# Designing a minibinder against bacterial very-short-patch-repair endonuclease

The target is the very-short-patch-repair endonuclease of bacteria: MPEYKELLSRARKLRHDMTKEERHLWYDFLRGYSPRFSRQKLVAPYILDFYCCAAGLAVELDGGQHYEDAGKAYDERRTAYLQQQGIQVLRFSNLDIIRNFDGVCRQLDIEVKKRLAEKSRQP

Starting minibinder: MKKEVKYLIKLFKEFIKKLEKGDENAPKEFVDKVINKVSEKDMEEFVNEVEENEPEEEDHAMNLLDMFYEAKFAQQ

Predicted structure:
Amino acid sequence: MPEYKELLSRARKLRHDMTKEERHLWYDFLRGYSPRFSRQKLVAPYILDFYCCAAGLAVELDGGQHYEDAGKAYDERRTAYLQQQGIQVLRFSNLDIIRNFDGVCRQLDIEVKKRLAEKSRQP
Amino acid sequence: MKKEVKYLIKLFKEFIKKLEKGDENAPKEFVDKVINKVSEKDMEEFVNEVEENEPEEEDHAMNLLDMFYEAKFAQQ
Repeated sequence: MPEYKELLSRARKLRHDMTKEERHLWYDFLRGYSPRFSRQKLVAPYILDFYCCAAGLAVELDGGQHYEDAGKAYDERRTAYLQQQGIQVLRFSNLDIIRNFDGVCRQLDIEVKKRLAEKSRQP
Repeated sequence: MKKEVKYLIKLFKEFIKKLEKGDENAPKEFVDKVINKVSEKDMEEFVNEVEENEPEEEDHAMNLLDMFYEAKFAQQ
């Protein structure tokens, strides 16, 4: 599919051009976390900011402008689709990253461990 | 660089060539070859190296790590 190849190319550009807050979360926490996260993960037709496949958990940063009317409907469709794929979405604002980074990291660890426990009970 | 990670990088280069030829069995062959020879930490460090040095291939390395996790779980 041409769309898939274009999405993959876009994901690679986003990894190169990460925002300051994305770089902070990635290099200062997620990159060294186990199980491993990926960044700008393609789950067509969507690209996830960060994704832990083992936990089925996506982490997305929101600059506080994503809830405009047109953006809200898109976000709801995106979340519903990802939930159908077994992927939970956890969102933080850029302000959370700037002003409460330790809290973000603690909440991420808690949610990953919770998801891992839930998935191990389902096989 | 740790010897297990160097080994994984070498195998990864061969894996990429197989994918380019359309070898659909290449991911399973990779994981089967390393599953009892390297640790999860070795695989994670391998992904870090690919991310830093071959970012266009990061997706492929991450997919192999995901399969490695699943194969380790299945061995229990």

All structures and binding outcomes here are computed predictions, and none has been measured.

## Helix 3 and its neighbours

Round 1. Following the mutation of binder Glu51 to Ser, the design is predicted to bind more weakly than the start. Glu51, on helix 3, hydrogen-bonds to target Trp26 and forms salt bridges with target Arg31, Arg36 and Arg39. Serine is short and neutral, so it probably cannot satisfy this positive cluster. The variant has no reliable modelled pose, and the starting design stays.

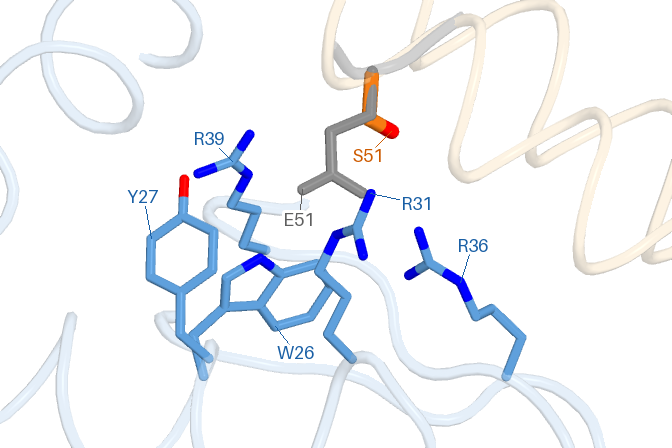
Binder Glu51 to Ser, overlaid on the earlier pose, with the old side chain gray, the new one orange and target Trp26, Arg31, Arg36 and Arg39 blue. Throughout, dashed lines are the polar contacts of just the one model drawn; the discussion ignores those that don't recur across predictions.

Round 2. Binder Asp32 to Glu with Glu51 to Asp: predicted binding holds about steady. Position 32, on helix 2, makes no lasting target contact in either form. Asp51 keeps only the salt bridge to target Arg39, while binder Glu58 switches from that arginine to target Arg36. Retaining the negative charge may be why aspartate is tolerated, although the paired mutation could mask a cost. Neither is kept.

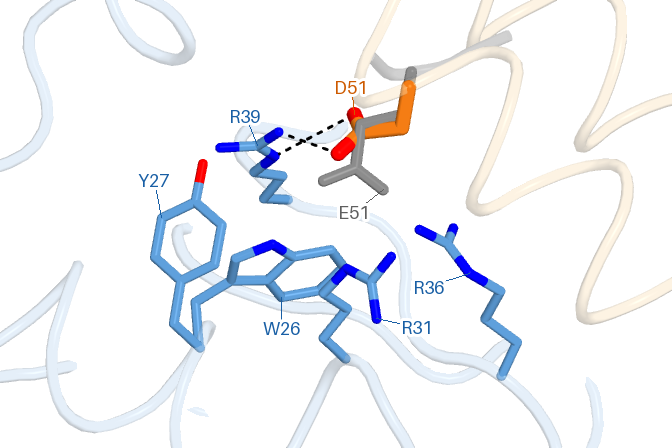
Binder Glu51 to Asp beside target Trp26, Arg31, Arg36 and Arg39.

Round 3. As a result of changing binder Leu65 to Lys, predicted affinity falls. Leu65, on helix 4, rests against target Arg36, whose side chain offers a nonpolar stretch as well as a charge. Lysine plausibly brings repulsion to that contact. The variant cannot be placed with confidence, and leucine stays.

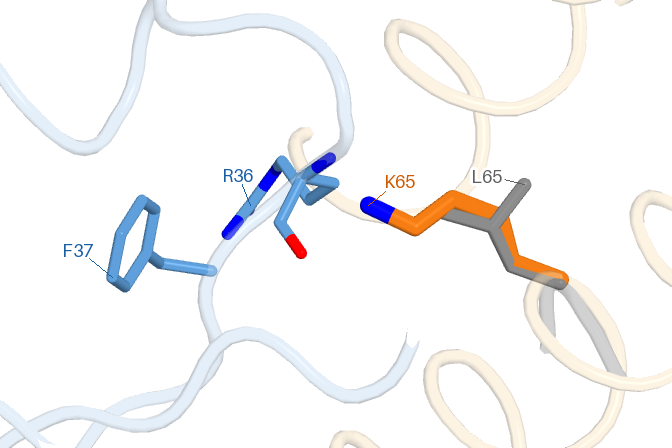
Binder Leu65 to Lys, overlaid on the earlier pose near target Arg36 and Phe37.

Round 4. The prediction for binder Glu51 to Trp with Asp59 to Val is that binding goes down. Both mutations remove a carboxylate: one from the arginine cluster, the other from a salt bridge between helix 4 and target Arg15. Hydrophobic side chains cannot replace those charge pairs, though their separate costs are unknown. No dependable pose emerges, and both are dropped.

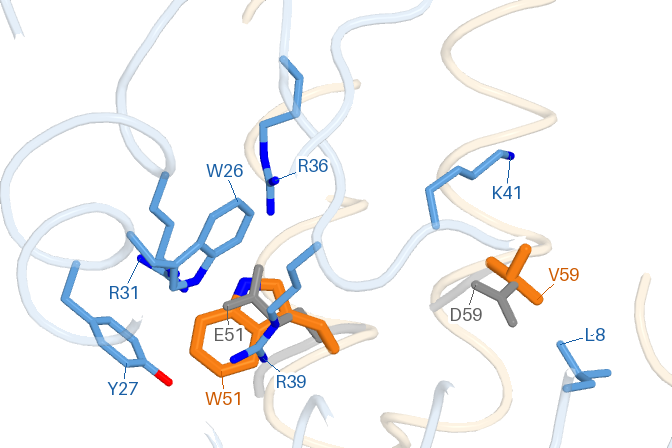
Binder Glu51 to Trp and Asp59 to Val, overlaid on the earlier pose near target Leu8, Trp26, Arg31, Arg39 and Lys41.

Round 5. Following binder Glu51 to Leu and Asn63 to Ser, the design is expected to bind more weakly. Leucine offers bulk without charge, and serine may be too short to keep the hydrogen bond from Asn63 to target Lys41. The pose is uncertain, so both explanations are inferences. The start remains the best design so far.

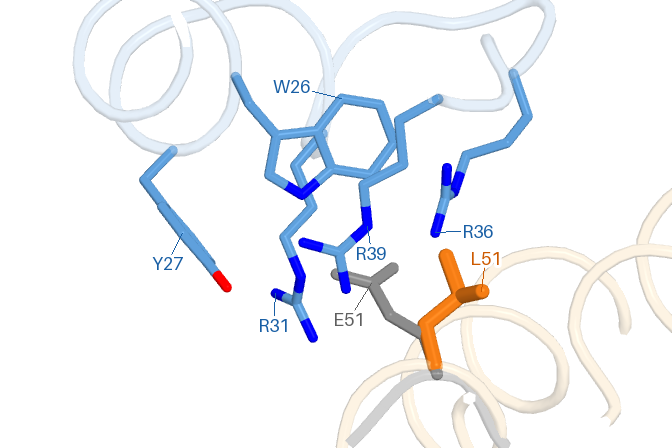
Binder Glu51 to Leu, overlaid on the earlier pose near target Trp26, Arg31, Arg36 and Arg39.

## Along helix 4 and across to helix 3

Round 6. Binder Met62 to Gln: modelled binding improves over the best design so far. Methionine lies against target Arg36 and Ser38. Glutamine keeps the Ser38 contact and hydrogen-bonds to Arg36, suggesting that an amide of similar length suits this polar surface better. Elsewhere, binder Val47 meets target Arg36 and binder Tyr69 meets target Ala54. Gln62 is carried forward.

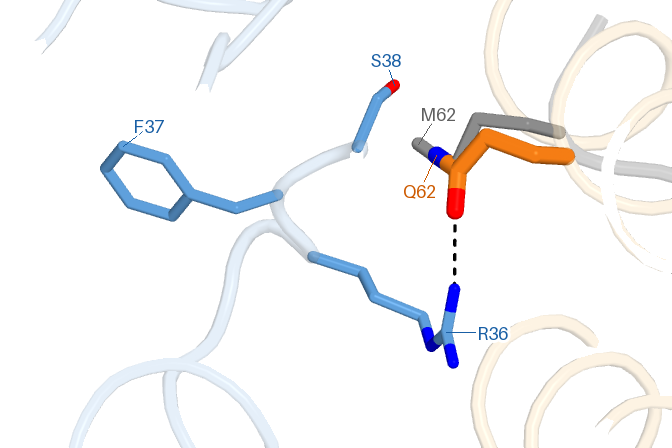
Binder Met62 to Gln beside target Arg36, Phe37 and Ser38.

Round 7. As a result of changing binder Glu58 to Trp, much predicted affinity is lost. In the best design so far, Glu58 forms salt bridges with target Arg36 and Arg39. A large neutral ring gives up those pairings and may also crowd the site. The variant finds no convincing pose and is discarded.

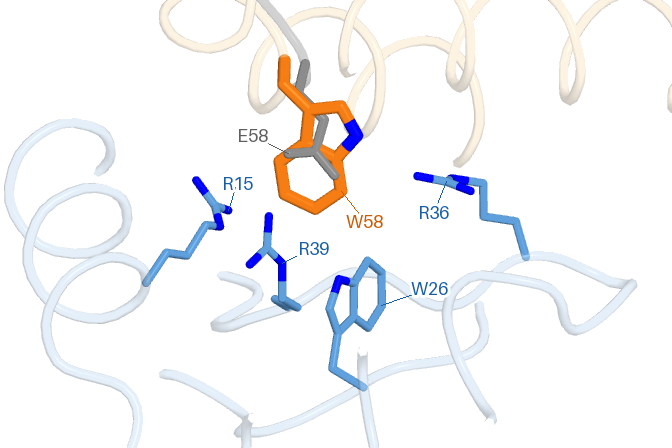
Binder Glu58 to Trp beside target Arg15, Trp26, Arg36 and Arg39.

Round 8. For binder Asp59 to Gln, the call is that predicted binding is down. Asp59 now pairs with target Arg12 and Arg15. Glutamine instead touches target Leu8 and hydrogen-bonds to the backbone of target Gln40 and Leu42, while binder Glu51 loses its hydrogen bond to target Trp26. The new neutral contacts apparently do not repay these losses, so aspartate stays.

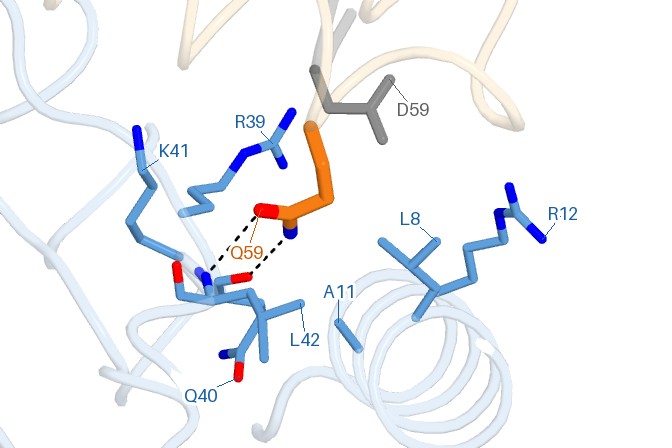
Binder Asp59 to Gln beside target Leu8, Arg12, Gln40 and Leu42.

Round 9. Following binder Glu51 to Val and Glu52 to Arg, the design is predicted to bind far more weakly. Both glutamates form salt bridges with target Arg31. Removing one charge and reversing the other likely turns attraction into repulsion along this part of helix 3. There is no trustworthy pose, and neither mutation is retained.

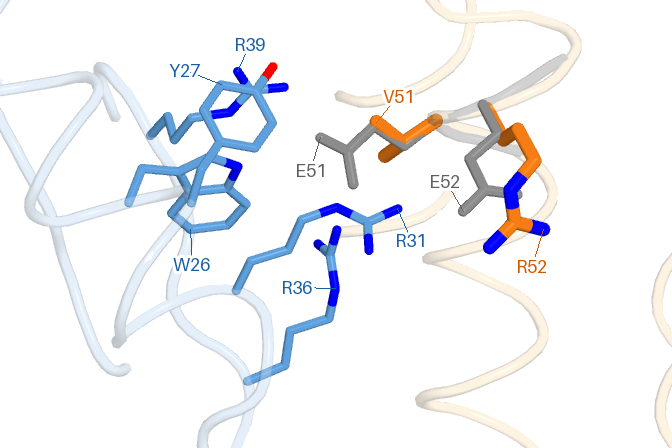
Binder Glu51 to Val and Glu52 to Arg, overlaid on the earlier pose near target Trp26, Arg31, Arg36 and Arg39.

Round 10. Binder Asn63 to Asp with Leu65 to Trp: computed binding improves. Asp63 turns a hydrogen bond with target Lys41 into a salt bridge. Trp65 lies against target Arg36 as leucine does, and an aromatic face generally suits arginine. Either mutation could be responsible, and the gain comes even though binder Gln62 loses its hydrogen bond to target Arg36. Both are carried forward.

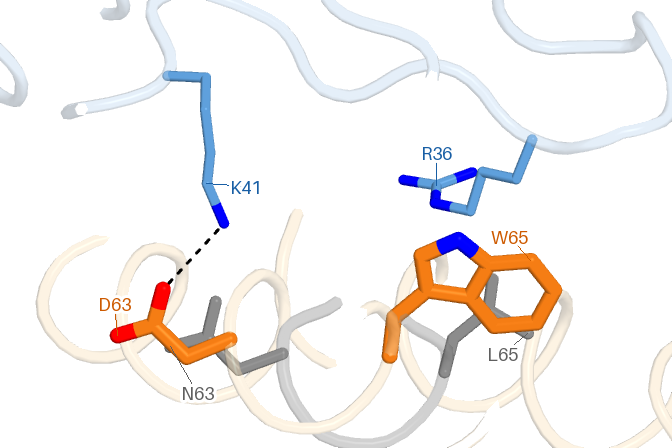
Binder Asn63 to Asp and Leu65 to Trp beside target Arg36 and Lys41.

## The ends of helix 4 and the periphery

Round 11. As a result of changing binder Phe73 to Arg, predicted affinity falls sharply. Near the end of helix 4, phenylalanine only grazes target Lys119, and arginine only grazes target Tyr51. Farther away, binder Glu51 loses its hydrogen bond to target Trp26 and its salt bridge to target Arg39. Those losses may matter, since the local contacts explain little. The mutation is not kept.

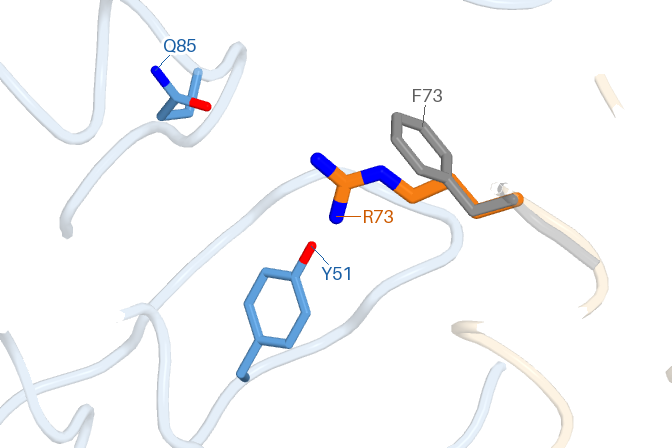
Binder Phe73 to Arg near target Tyr51 and Gln85, with the old binder overlaid on the new pose.

Round 12. The prediction for binder Glu58 to Lys with Tyr69 to Lys is that binding is far down. Glu58 lies against target Arg15 and pairs with target Arg39, so lysine there probably meets repulsion. The other lysine replaces a ring that rests on target Ala54. The pose is unresolved, the effects cannot be separated, and both mutations are dropped.

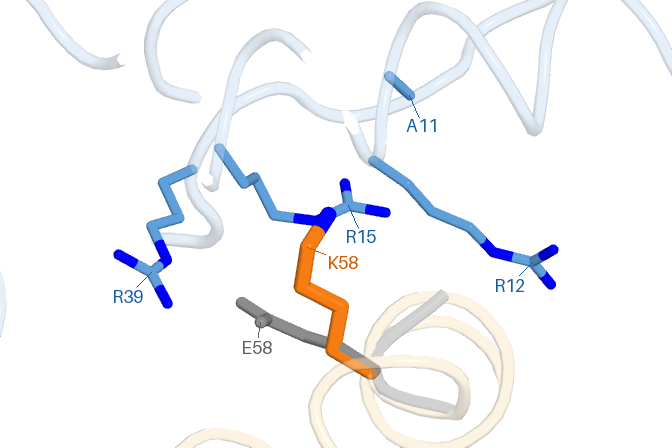
Binder Glu58 to Lys, overlaid on the earlier pose near target Arg12, Arg15 and Arg39.

Round 13. Binder Phe73 to Pro: modelled binding deteriorates greatly versus the best design so far. Proline makes no stable target contact, the binder shifts, and its Glu51 loses contact with target Trp26 and its salt bridge to target Arg31. Proline lacks the backbone amide hydrogen that helices use, so distortion of helix 4 is a possible cause. The variant is discarded.

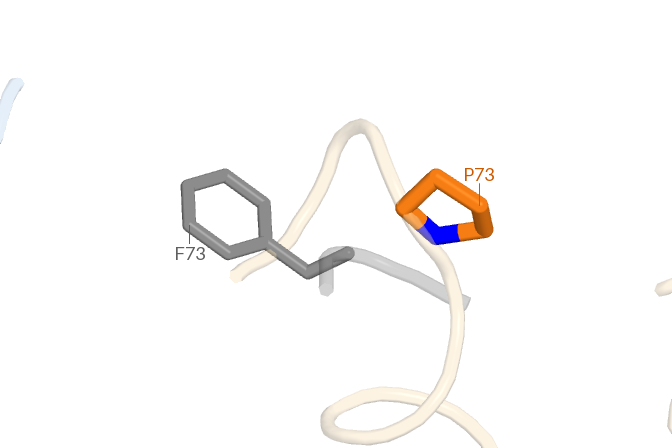
Binder Phe73 to Pro, with the old binder overlaid on the new pose and no target residue near enough to draw.

Round 14. Following binder Asp32 to Glu, now on its own, the design is predicted to bind more strongly. Neither side chain has a persistent contact with the target, so the contacts do not explain the gain. Glutamate generally favors helices more than aspartate does and might steady helix 2. Glu32 is carried forward.

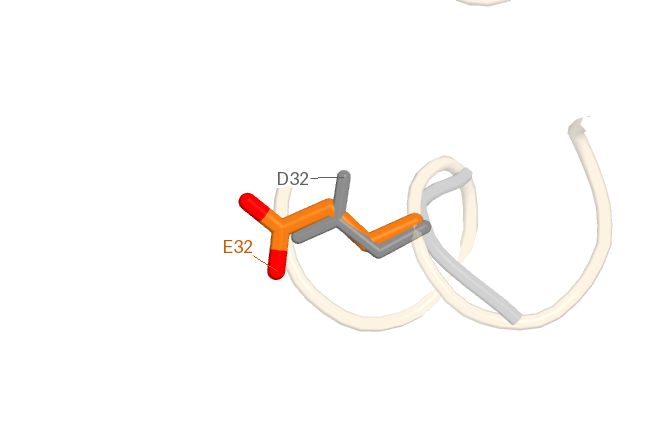
Binder Asp32 to Glu, with no target residue near enough to draw.

Round 15. As a result of binder Glu44 to Ser and Phe73 to Arg, predicted affinity rises. On helix 3, Glu44 hydrogen-bonds to target Ser34 and leans on target Arg36, whereas Ser44 hydrogen-bonds to Arg36 through both backbone and side chain. Arg73 merely brushes target Lys119 and Ser120. Its poor showing in round 11 makes serine a tempting explanation, but serine is never tested alone and the background has changed. Both are carried forward.

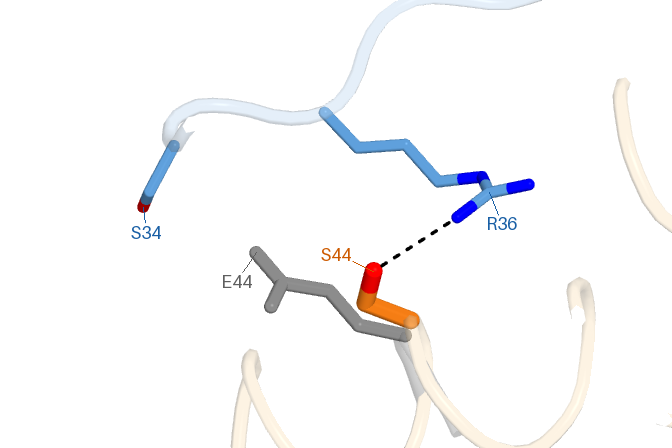
Binder Glu44 to Ser beside target Ser34 and Arg36.

Round 16. For binder Met43 to Ala, the call is that predicted binding is steeply down. Met43, on helix 3, has no regular partner on the target, yet the variant loses any well-defined pose. Interface contacts do not account for this, though methionine may support the binder's own fold. Met43 stays.

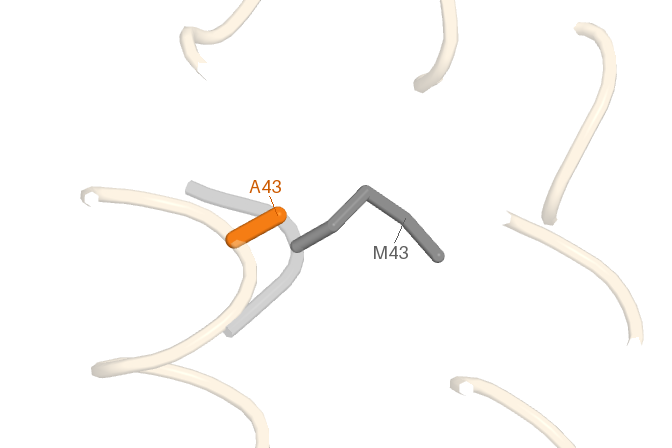
Binder Met43 to Ala, with no target residue near enough to draw.

## Positions facing target Arg39 and Cys53

Round 17. Following binder Glu51 to Tyr and Asp66 to Met, the design is expected to bind far more weakly. Tyrosine removes the charge facing target Arg31, Arg36 and Arg39. Methionine replaces an aspartate that pairs with target Lys41 and touches target Cys53. Losing acids on both helices plausibly explains why no reliable pose is found. Neither mutation is kept.

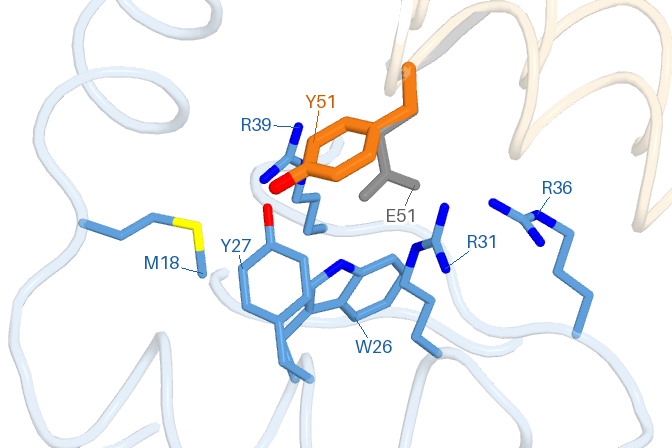
Binder Glu51 to Tyr, overlaid on the earlier pose near target Trp26, Arg31, Arg36 and Arg39.

Round 18. Binder Glu58 to Tyr: computed binding deteriorates. Tyrosine fits against target Arg15, Ser38 and Arg39 and hydrogen-bonds to the Arg39 backbone. However, the salt bridge from position 58 to Arg39 is gone, as is the one from binder Glu51 to target Arg36. As with tryptophan in round 7, a ring seems a poor exchange for the charge, and Glu58 stays.

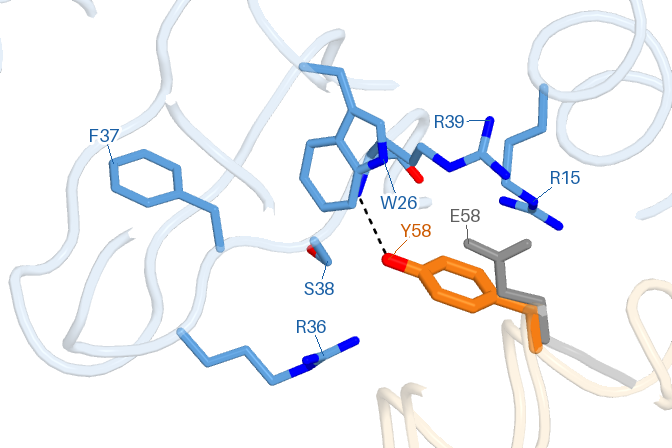
Binder Glu58 to Tyr beside target Arg15, Arg36, Ser38 and Arg39.

Round 19. As a result of binder Glu58 to Tyr and Tyr69 to Ile, predicted affinity declines. Tyr58 touches target Arg15 but again gives up the salt bridge, and binder Glu51 loses its hold on target Trp26. Ile69 keeps the contact with target Ala54 and adds target Cys53. Since Tyr58 is unfavorable alone, this says little about isoleucine. Both are dropped.

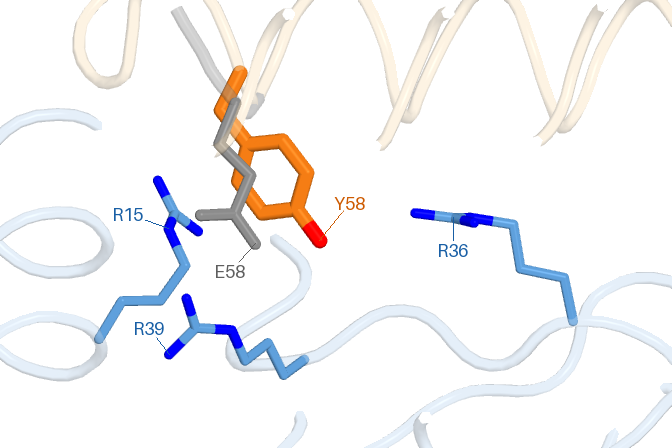
Binder Glu58 to Tyr beside target Arg15, Arg36 and Arg39.

## The whole interface

The best design overall carries Asp32 to Glu, Glu44 to Ser, Met62 to Gln, Asn63 to Asp, Leu65 to Trp and Phe73 to Arg. It is predicted to bind far better than the start, with a confidently modelled interface.

Final sequence: MKKEVKYLIKLFKEFIKKLEKGDENAPKEFVEKVINKVSEKDMSEFVNEVEENEPEEEDHAQDLWDMFYEAKRAQQ

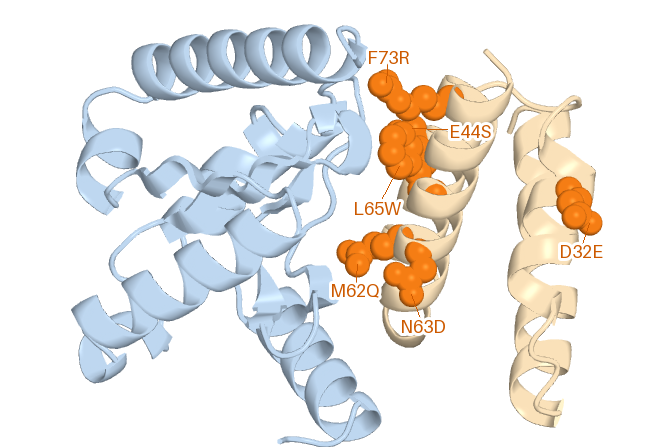
The final complex, with the target pale blue, the binder pale orange and side chains that differ from the start as orange spheres.

The predictions favor an acidic face on binder helices 3 and 4 against this positively charged site. Binder Glu51 engages target Trp26, Arg31, Arg36 and Arg39, supported by binder Glu52 and Glu58. Binder Asp59 pairs with target Arg12 and Arg15, and binder Asp63 and Asp66 pair with target Lys41.

Around those charges, the predictions favor a polar glutamine at binder position 62. The favored design also surrounds target Arg36 with hydrogen bonds from binder Ser44 and Asn48 and packing from binder Val47 and Trp65, while binder Tyr69 covers target Ala54. Away from direct contact, the binder fares better with Glu32 and with Met43 left in place.

The predictions argue against neutralizing binder positions 51, 58 or 59, even in exchange for new contacts, against placing positive side chains beside the target's arginines, and against proline at binder position 73. Arginine at that same position appears in both a large predicted loss and a gain, so it has to be judged together with the mutations that accompany it.